Designing a nanobody against a Saccharopolyspora anti-anti-sigma factor

The target is an anti-anti-sigma factor from Saccharopolyspora, or possibly one domain of it. The site is a largely hydrophobic patch of beta strands and their adjoining loops.

Target sequence: MVSNADSPGPVPPQRGGSRRAPGPAPGALRVRVFQPGEGVVVVQVEGELDLAARNLLTGPLNEQLEAAVTVLVLDLSHVTFINSEGAAALVEARRLAEGRRTELVLVSSRAVDRLLRLLELTGRFNYAAREESSAR

Starting nanobody: QVQLVESGGGLVQAGGSLRLSCAASGIISSILLMGWYRQAPGKERELVAGIVMLSSVTYYADSVKGRFTISRDNAKNTVYLQMNSLKPEDTAVYYCAAYNRFELDYKYWGQGTQVTVSS

Predicted starting complex, target first:
């Protein structure tokens, strides 16, 4: 059981000032869900978190929150861009989690941290593992 | 990879306490979750308690809430399970597990430590 070939860089390159050259779907949102044990779920988000991506994220989050999980870890460490619609999705996720008595924990990235700070939302969330991946 | 070494198991009378330790080594920077699972004879392995690394967020199985406390020492990369008010039903092999965020469908496991609670 080797996962090394599947790691062509779990941290995608930063988006440049111009459109990215062809390659792995740049900017495309990917959402992955796994459950380490009953009551605990991790939702990993990769790419750009904007209005279109908000729709792709809402379904998986609602499914997990309706399953009565105790802890939901929202791993945003691979999010390379976020706008105000993306931030609104995070605020809504927090609101839903509070209503379900689910502890929501964010694993952030540089892009997410910067936007939440700009919008004065940093204090609205619990954070884990501020990995160096968001800074590099 | 990650190696996990448990210690602290043993035989204890009902109402007593034990403290389990799990030391993590190897490539530990990507560990997202660490915790404890247990497996009693004839039963499936079940979650006991866990902690989201580098945060204050912990979670517990209902059967141990109020009696067990999970904690960590980041300087030693060690997670502890303090087990108080032990009951015969807590008898099991206790396993430390670590969850790597890059290998979402895989957990690293220790070899397990036996806890036996006598009445």
């Amino acid at each position: 059981m080797v996962s090394n070939a599947d790691s062509p860089g779990p941290v995608p390159p930063q988006r440049g000032g111009s459109r990215r050259a062809p390659g792995p779907a740049p900017g495309a949102l990917r959402v992955r869900v796994f459950q380490p044990g009953e009551g605990v779920v991790v939702v990993q988000v990769e790419g750009e978190l904007d209005l279109a991506a908000r729709n792709l994220l809402t379904g998986p989050l609602n499914e997990q929150l309706e399953a009565a999980v105790t802890v939901l870890v929202l791993d945003l460490s691979h999010v390379t861009f976020i706008n105000s619609e993306g931030a609104a999705a995070l605020v809504e996720a927090r609101r839903l989690a509070e209503g379900r008595r689910t502890e929501l924990v964010l694993v952030s990235s540089r892009a997410v941290d910067r936007l939440l700070r700009l919008l004065e939302l940093t204090g609205r969330f619990n954070y884990a593992a501020r990995e160096e991946s968001s800074a590099r | 990879q990650v190696q996990l070494v448990e210690s602290g198991g043993g035989l204890v009378q009902a109402g007593g306490s034990l403290r389990l330790s799990c030391a993590a080594s190897g490539i530990i920077s990507s560990i997202l979750l660490m915790g404890w699972y247990r497996q009693a004879p004839g039963k499936e392995r079940e979650l006991v308690a866990g902690i989201v690394m580098l945060s204050s967020v912990t979670y517990y199985a209902d059967s141990v809430k109020g009696r067990f406390t999970i904690s960590r020492d980041n300087a030693k990369n060690t997670v502890y399970l303090q087990m108080n008010s032990l009951k015969p039903e807590d008898t099991a092999v206790y396993y430390c597990a670590a969850y790597n965020r890059f290998e979402l469908d895989y957990k690293y496991w220790g070899q397990g430590t036996q806890v036996t609670v006598s009445s």

All structures and outcomes here are computed, and none has been checked by experiment. Residues are numbered sequentially along each chain, with no antibody numbering scheme.

Initially, the binder's CDR1 rests on target Pro36 and Val73, and its CDR2 stretches from target Val40 to Ala129. CDR3 covers the area around target Phe34 and Gln44. Each mutant is made from the best design so far and compared with it.

1. Leucine 33 to tyrosine in CDR1, together with phenylalanine 102 to leucine in CDR3, is predicted to be very harmful. The original residues touch target Pro36 and His78, respectively, and the mutant cannot be placed reliably. Burying a hydroxyl among nonpolar groups may be costly, but either change could be responsible.

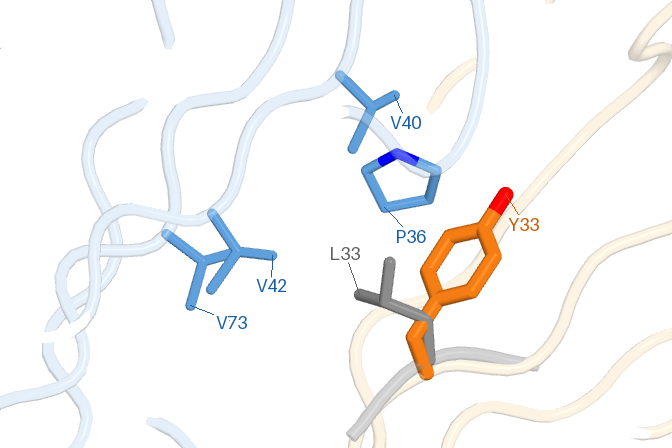
Leucine 33 to tyrosine, with the old side chain gray, the new one orange, and target Pro36, Val40, Val42 and Val73 blue. Dashes in these pictures mark polar contacts in a single prediction; only those that persist from model to model count as bonds in the text.

2. With tyrosine 59 to serine in CDR2, the design is far less likely to bind, by the model. The ring lies against target Val40 and Val71, and without it no dependable binding mode emerges. Serine is probably too short to cover those valines.

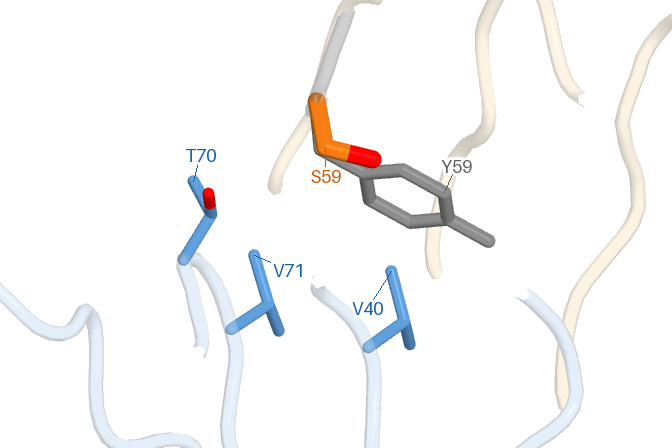
Tyrosine 59 to serine, beside target Val40, Thr70 and Val71.

3. Tyrosine 99 to methionine in CDR3 comes out ahead in the prediction and is kept. Tyrosine contacts target Phe34 and Pro36, whereas methionine keeps only Pro36. The nanobody shifts, and its Asp105 now meets target Phe34, so the flexible side chain may let the loop settle more comfortably.

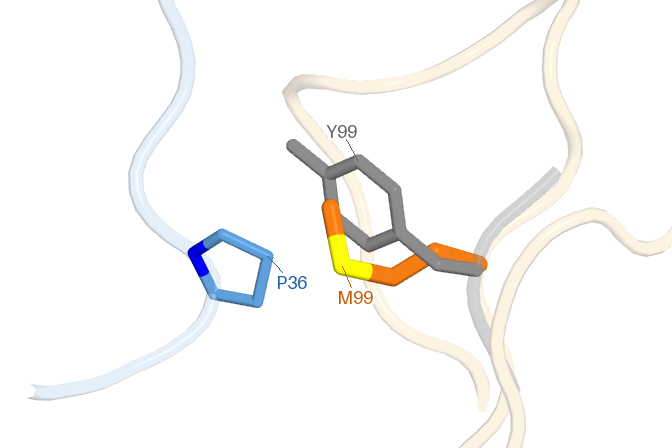
Tyrosine 99 to methionine, next to target Pro36.

4. Pairing leucine 54 to phenylalanine in CDR2 with leucine 104 to alanine in CDR3 is computed to be strongly unfavorable. The binder moves, and its residue 54 stays on target Ala129 while trading Glu131 for Arg130. Binder residue 104 holds target Phe34 but loses Gln44. Added bulk in one loop or lost packing in the other could account for this.

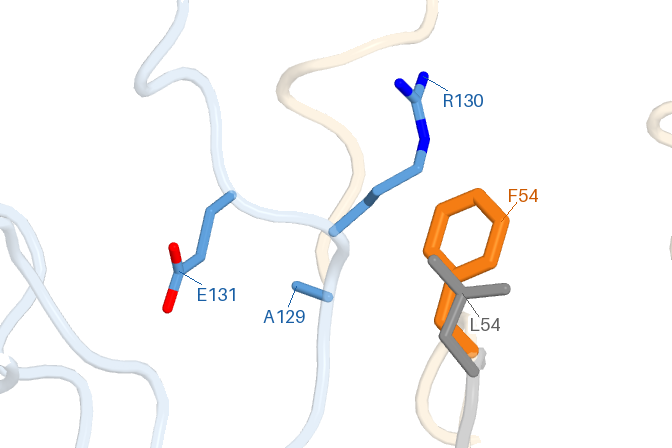
Leucine 54 to phenylalanine, with target Ala129, Arg130 and Glu131.

5. On changing tyrosine 59 to alanine, the modelled interface deteriorates sharply. No convincing complex forms once the ring covering target Val40 and Val71 is removed. Since alanine fares like serine, the missing ring is a likelier cause than the polarity of its replacement.

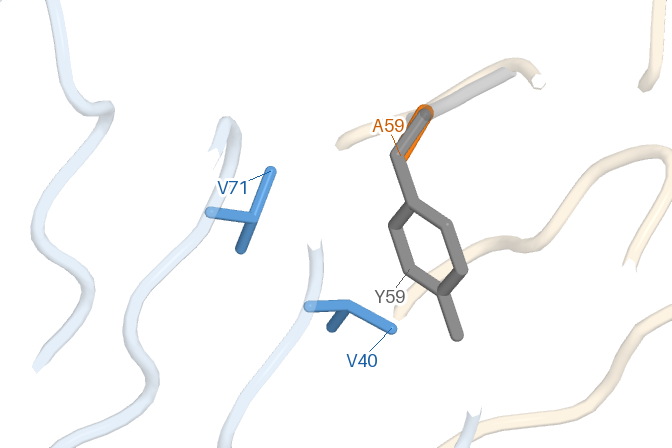
Tyrosine 59 to alanine, near target Val40 and Val71.

6. Leucine 54 to valine comes out far behind in the prediction. Its contacts move from target Ala129 and Glu131 to Tyr127 and Ala128. As the nanobody repositions, its Leu33, Val52 and Ser55 come off target Pro36, Val73 and Ala128, respectively. Valine branches close to the backbone, which may distort this loop.

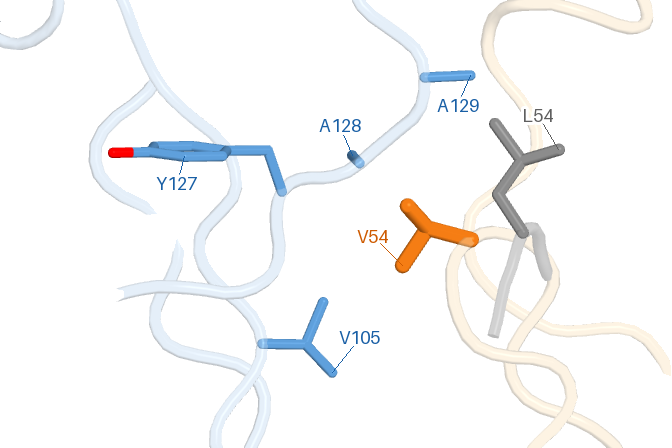
Leucine 54 to valine, with target Val105, Tyr127, Ala128 and Ala129.

7. Leucine 32 to aspartate in CDR1 makes binding much less likely, by the model. Leucine sits on target Val73, while the aspartate mutant has no trustworthy placement. A carboxylate here would probably have to shed its water without gaining a polar partner.

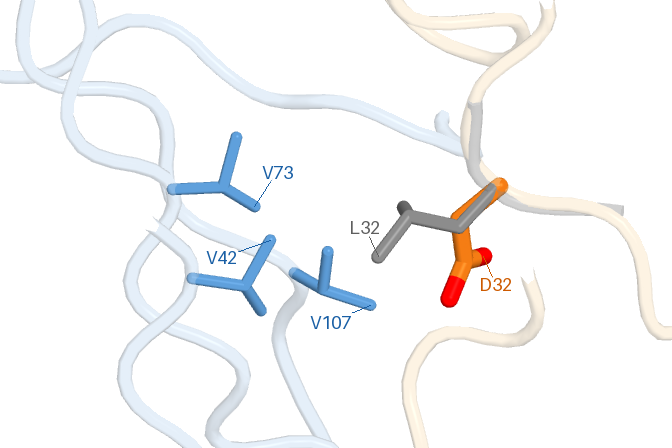
Leucine 32 to aspartate, among target Val42, Val73 and Val107.

8. Changing leucine 32 to phenylalanine is predicted to be very harmful. The ring keeps target Val73 and adds Ala128, but the nanobody is displaced. Its Val52 moves from target Val73 to Val105 and Ala128, while its Leu33 and Ser55 lose target Pro36 and Ala128. Size seems to matter here as well as hydrophobicity.

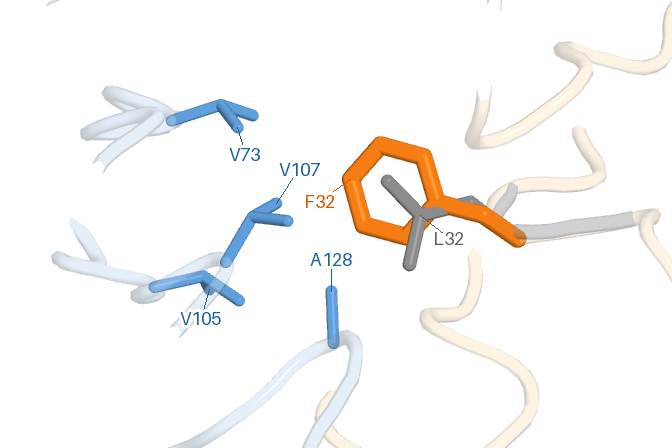
Leucine 32 to phenylalanine, with target Val73, Val105, Val107 and Ala128.

9. With leucine 33 to phenylalanine, the modelled interface improves, and the change is carried forward. The ring retains the contact with target Pro36. Binder framework residue Leu47 now reaches target Val40, and binder Tyr59 lies against target Gly39 and hydrogen bonds to the backbone of Glu38. A larger nonpolar group may seat this target loop better.

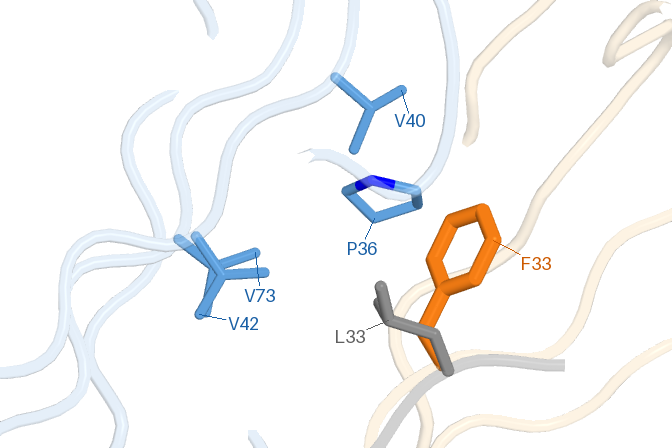
Leucine 33 to phenylalanine, beside target Pro36, Val40, Val42 and Val73.

10. Arginine 101 to leucine in CDR3 is computed to be highly unfavorable. In the best design so far, the arginine hydrogen bonds to the backbone of target Ala129. A leucine side chain cannot do that, which may be why the mutant finds no reliable position.

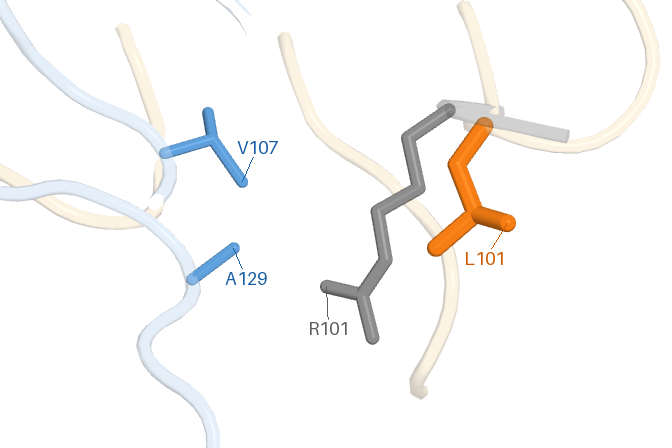
Arginine 101 to leucine, near target Val107 and Ala129.

11. Serine 55 to alanine in CDR2 plus leucine 104 to isoleucine falls well behind in the prediction. Binder residue 55 adds target Val107 to its Ala128 contact, and residue 104 keeps target Phe34 but swaps Gln44 for Arg32. The binder slides, with its Leu32 leaving target Val73 for Phe34, its Leu47 leaving target Val40 for Pro36, and its Leu54 losing target Ala129. The new contacts apparently do not compensate, though neither change can be singled out.

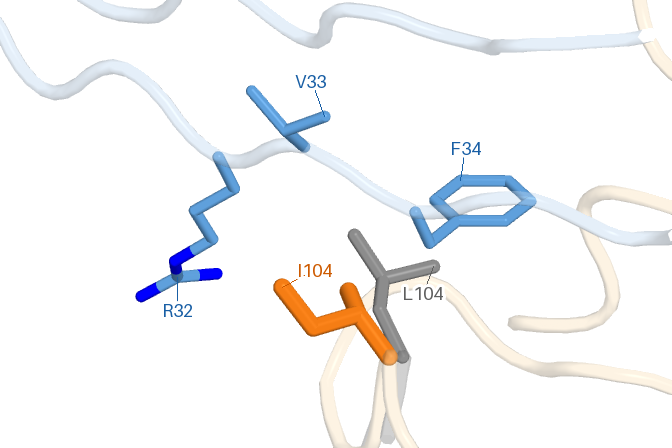
Leucine 104 to isoleucine, with target Arg32, Val33 and Phe34.

12. Combining serine 55 to aspartate with aspartate 105 to glycine in CDR3 is predicted to be severely harmful. The original residues touch target Ala128 and Phe34, respectively, and the mutant's placement is uncertain. A charge near the hydrophobic strands, a floppier CDR3, or both could be the cause.

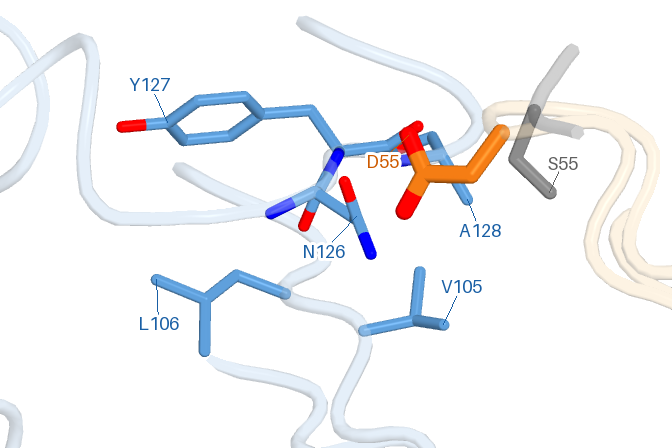
Serine 55 to aspartate, near target Val105, Asn126, Tyr127 and Ala128.

13. Leucine 54 to valine, now in a binder carrying Phe33, is computed to be strongly unfavorable. Leucine rests on target Ala129, whereas valine yields no credible complex. Similar outcomes in both backgrounds suggest that valine itself suits this position poorly.

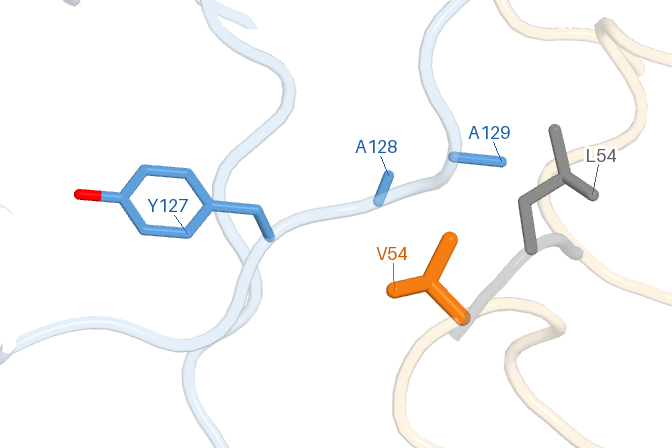
Leucine 54 to valine, beside target Tyr127, Ala128 and Ala129.

14. After valine 52 to tryptophan in CDR2, the nanobody is far less likely to bind, by the model. Valine fits against target Val73, and no clear binding mode survives its replacement. The indole is probably too large for the space.

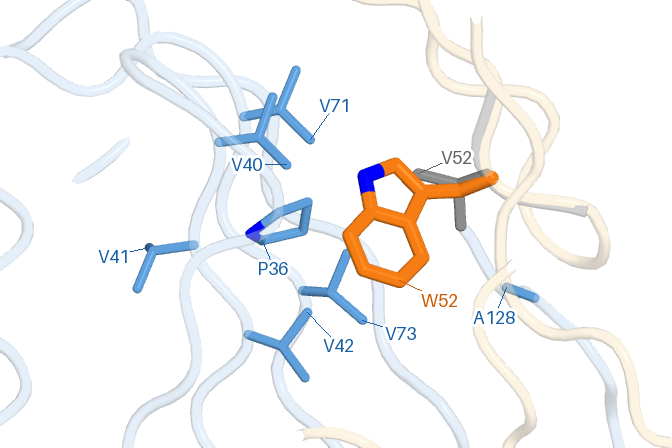
Valine 52 to tryptophan, with target residues including Val40, Val42, Val71 and Val73.

15. Aspartate 105 to glutamate is predicted to be harmless but no real gain, so aspartate stays. The longer side chain keeps target Phe34 and adds a salt bridge to target Arg32. Such bridges often contribute little when water competes for the charges, which may apply here.

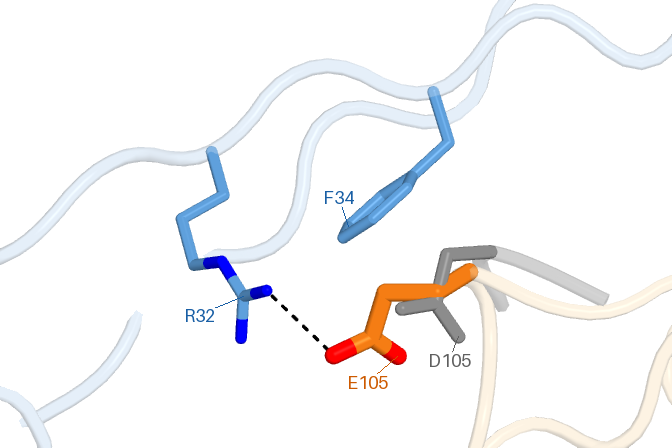
Aspartate 105 to glutamate, with target Arg32 and Phe34.

16. Leucine 54 to glycine, along with lysine 107 to leucine in CDR3, is predicted to be helpful, and both are kept. Leucine at 54 rests on target Ala129, but glycine only grazes Tyr127 through Ala129. Binder residue 107 likewise eases off target Pro36. Meanwhile, binder Phe33 gains target Val40 and binder Leu104 gains target Val42. Looser edges may let the center fit more closely, although the share of each change is unknown.

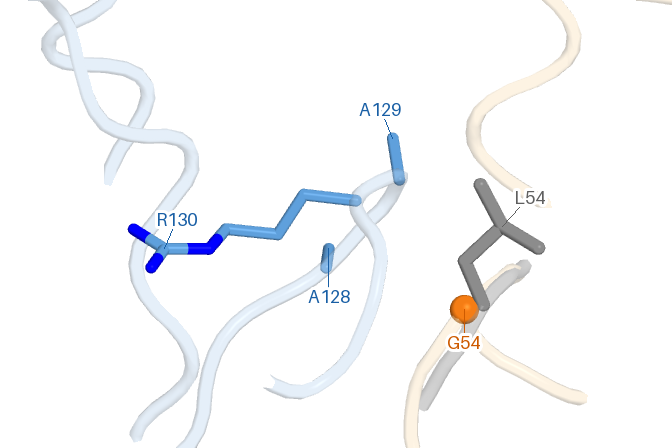
Leucine 54 to glycine, near target Ala128, Ala129 and Arg130.

17. With serine 55 to asparagine and valine 57 to alanine, both in CDR2, the modelled interface deteriorates badly. Binder residue 55 only brushes the target before and after. Binder Val57 spans target Val71, Glu103 and Val105, while alanine keeps just Glu103, and the shifted nanobody's Leu47 loses target Val40. Lost hydrophobic packing is a plausible cause, but the asparagine may contribute.

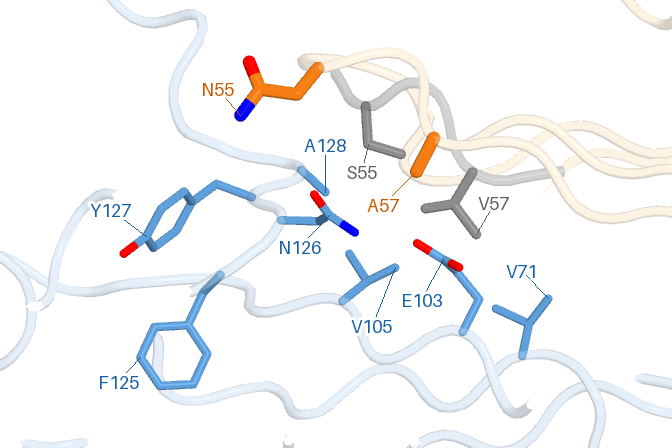
Valine 57 to alanine and serine 55 to asparagine, with target Val71, Glu103, Val105 and Phe125 through Ala128.

The best design overall is mutant 16, which carries leucine 33 to phenylalanine, leucine 54 to glycine, tyrosine 99 to methionine and lysine 107 to leucine. It comes out far ahead of the start in the prediction, and its interface is modelled with confidence.

Final nanobody: QVQLVESGGGLVQAGGSLRLSCAASGIISSILFMGWYRQAPGKERELVAGIVMGSSVTYYADSVKGRFTISRDNAKNTVYLQMNSLKPEDTAVYYCAAMNRFELDYLYWGQGTQVTVSS

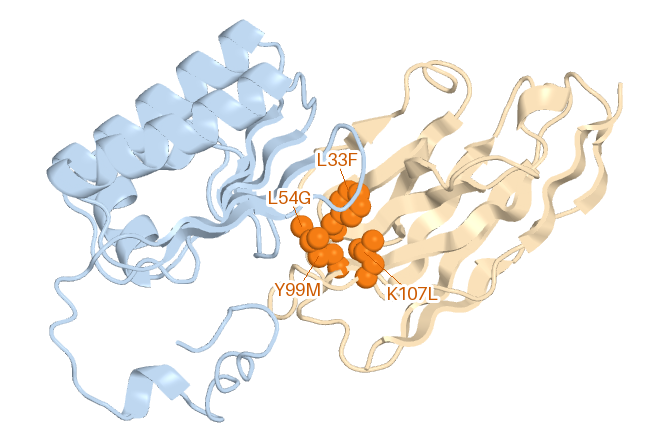
The final complex, with the target pale blue, the binder pale orange and the side chains that differ from the start as orange spheres.

For this target, the predictions favor well-sized nonpolar side chains over the valine-rich strands. Binder Leu32 and Val52 cover target Val73, and binder Val57 covers target Val71 and Val105. Phenylalanine at binder position 33 and methionine at 99 suit target Pro36, while binder Leu104 and an acidic residue at 105 lie against target Phe34.

Around that center, the favored design hydrogen bonds to the target's backbone, from binder Tyr37, Met53 and Tyr59 to target Pro36, Ala129 and Glu38, respectively. The predictions also favor keeping binder Arg101 and taking Gly54 and Leu107 as a pair. On the binder, they argue against aspartate or phenylalanine at 32, tryptophan at 52, valine at 54 and small residues at 59, and against gaining a local contact at the price of moving the nanobody off its hydrophobic footing.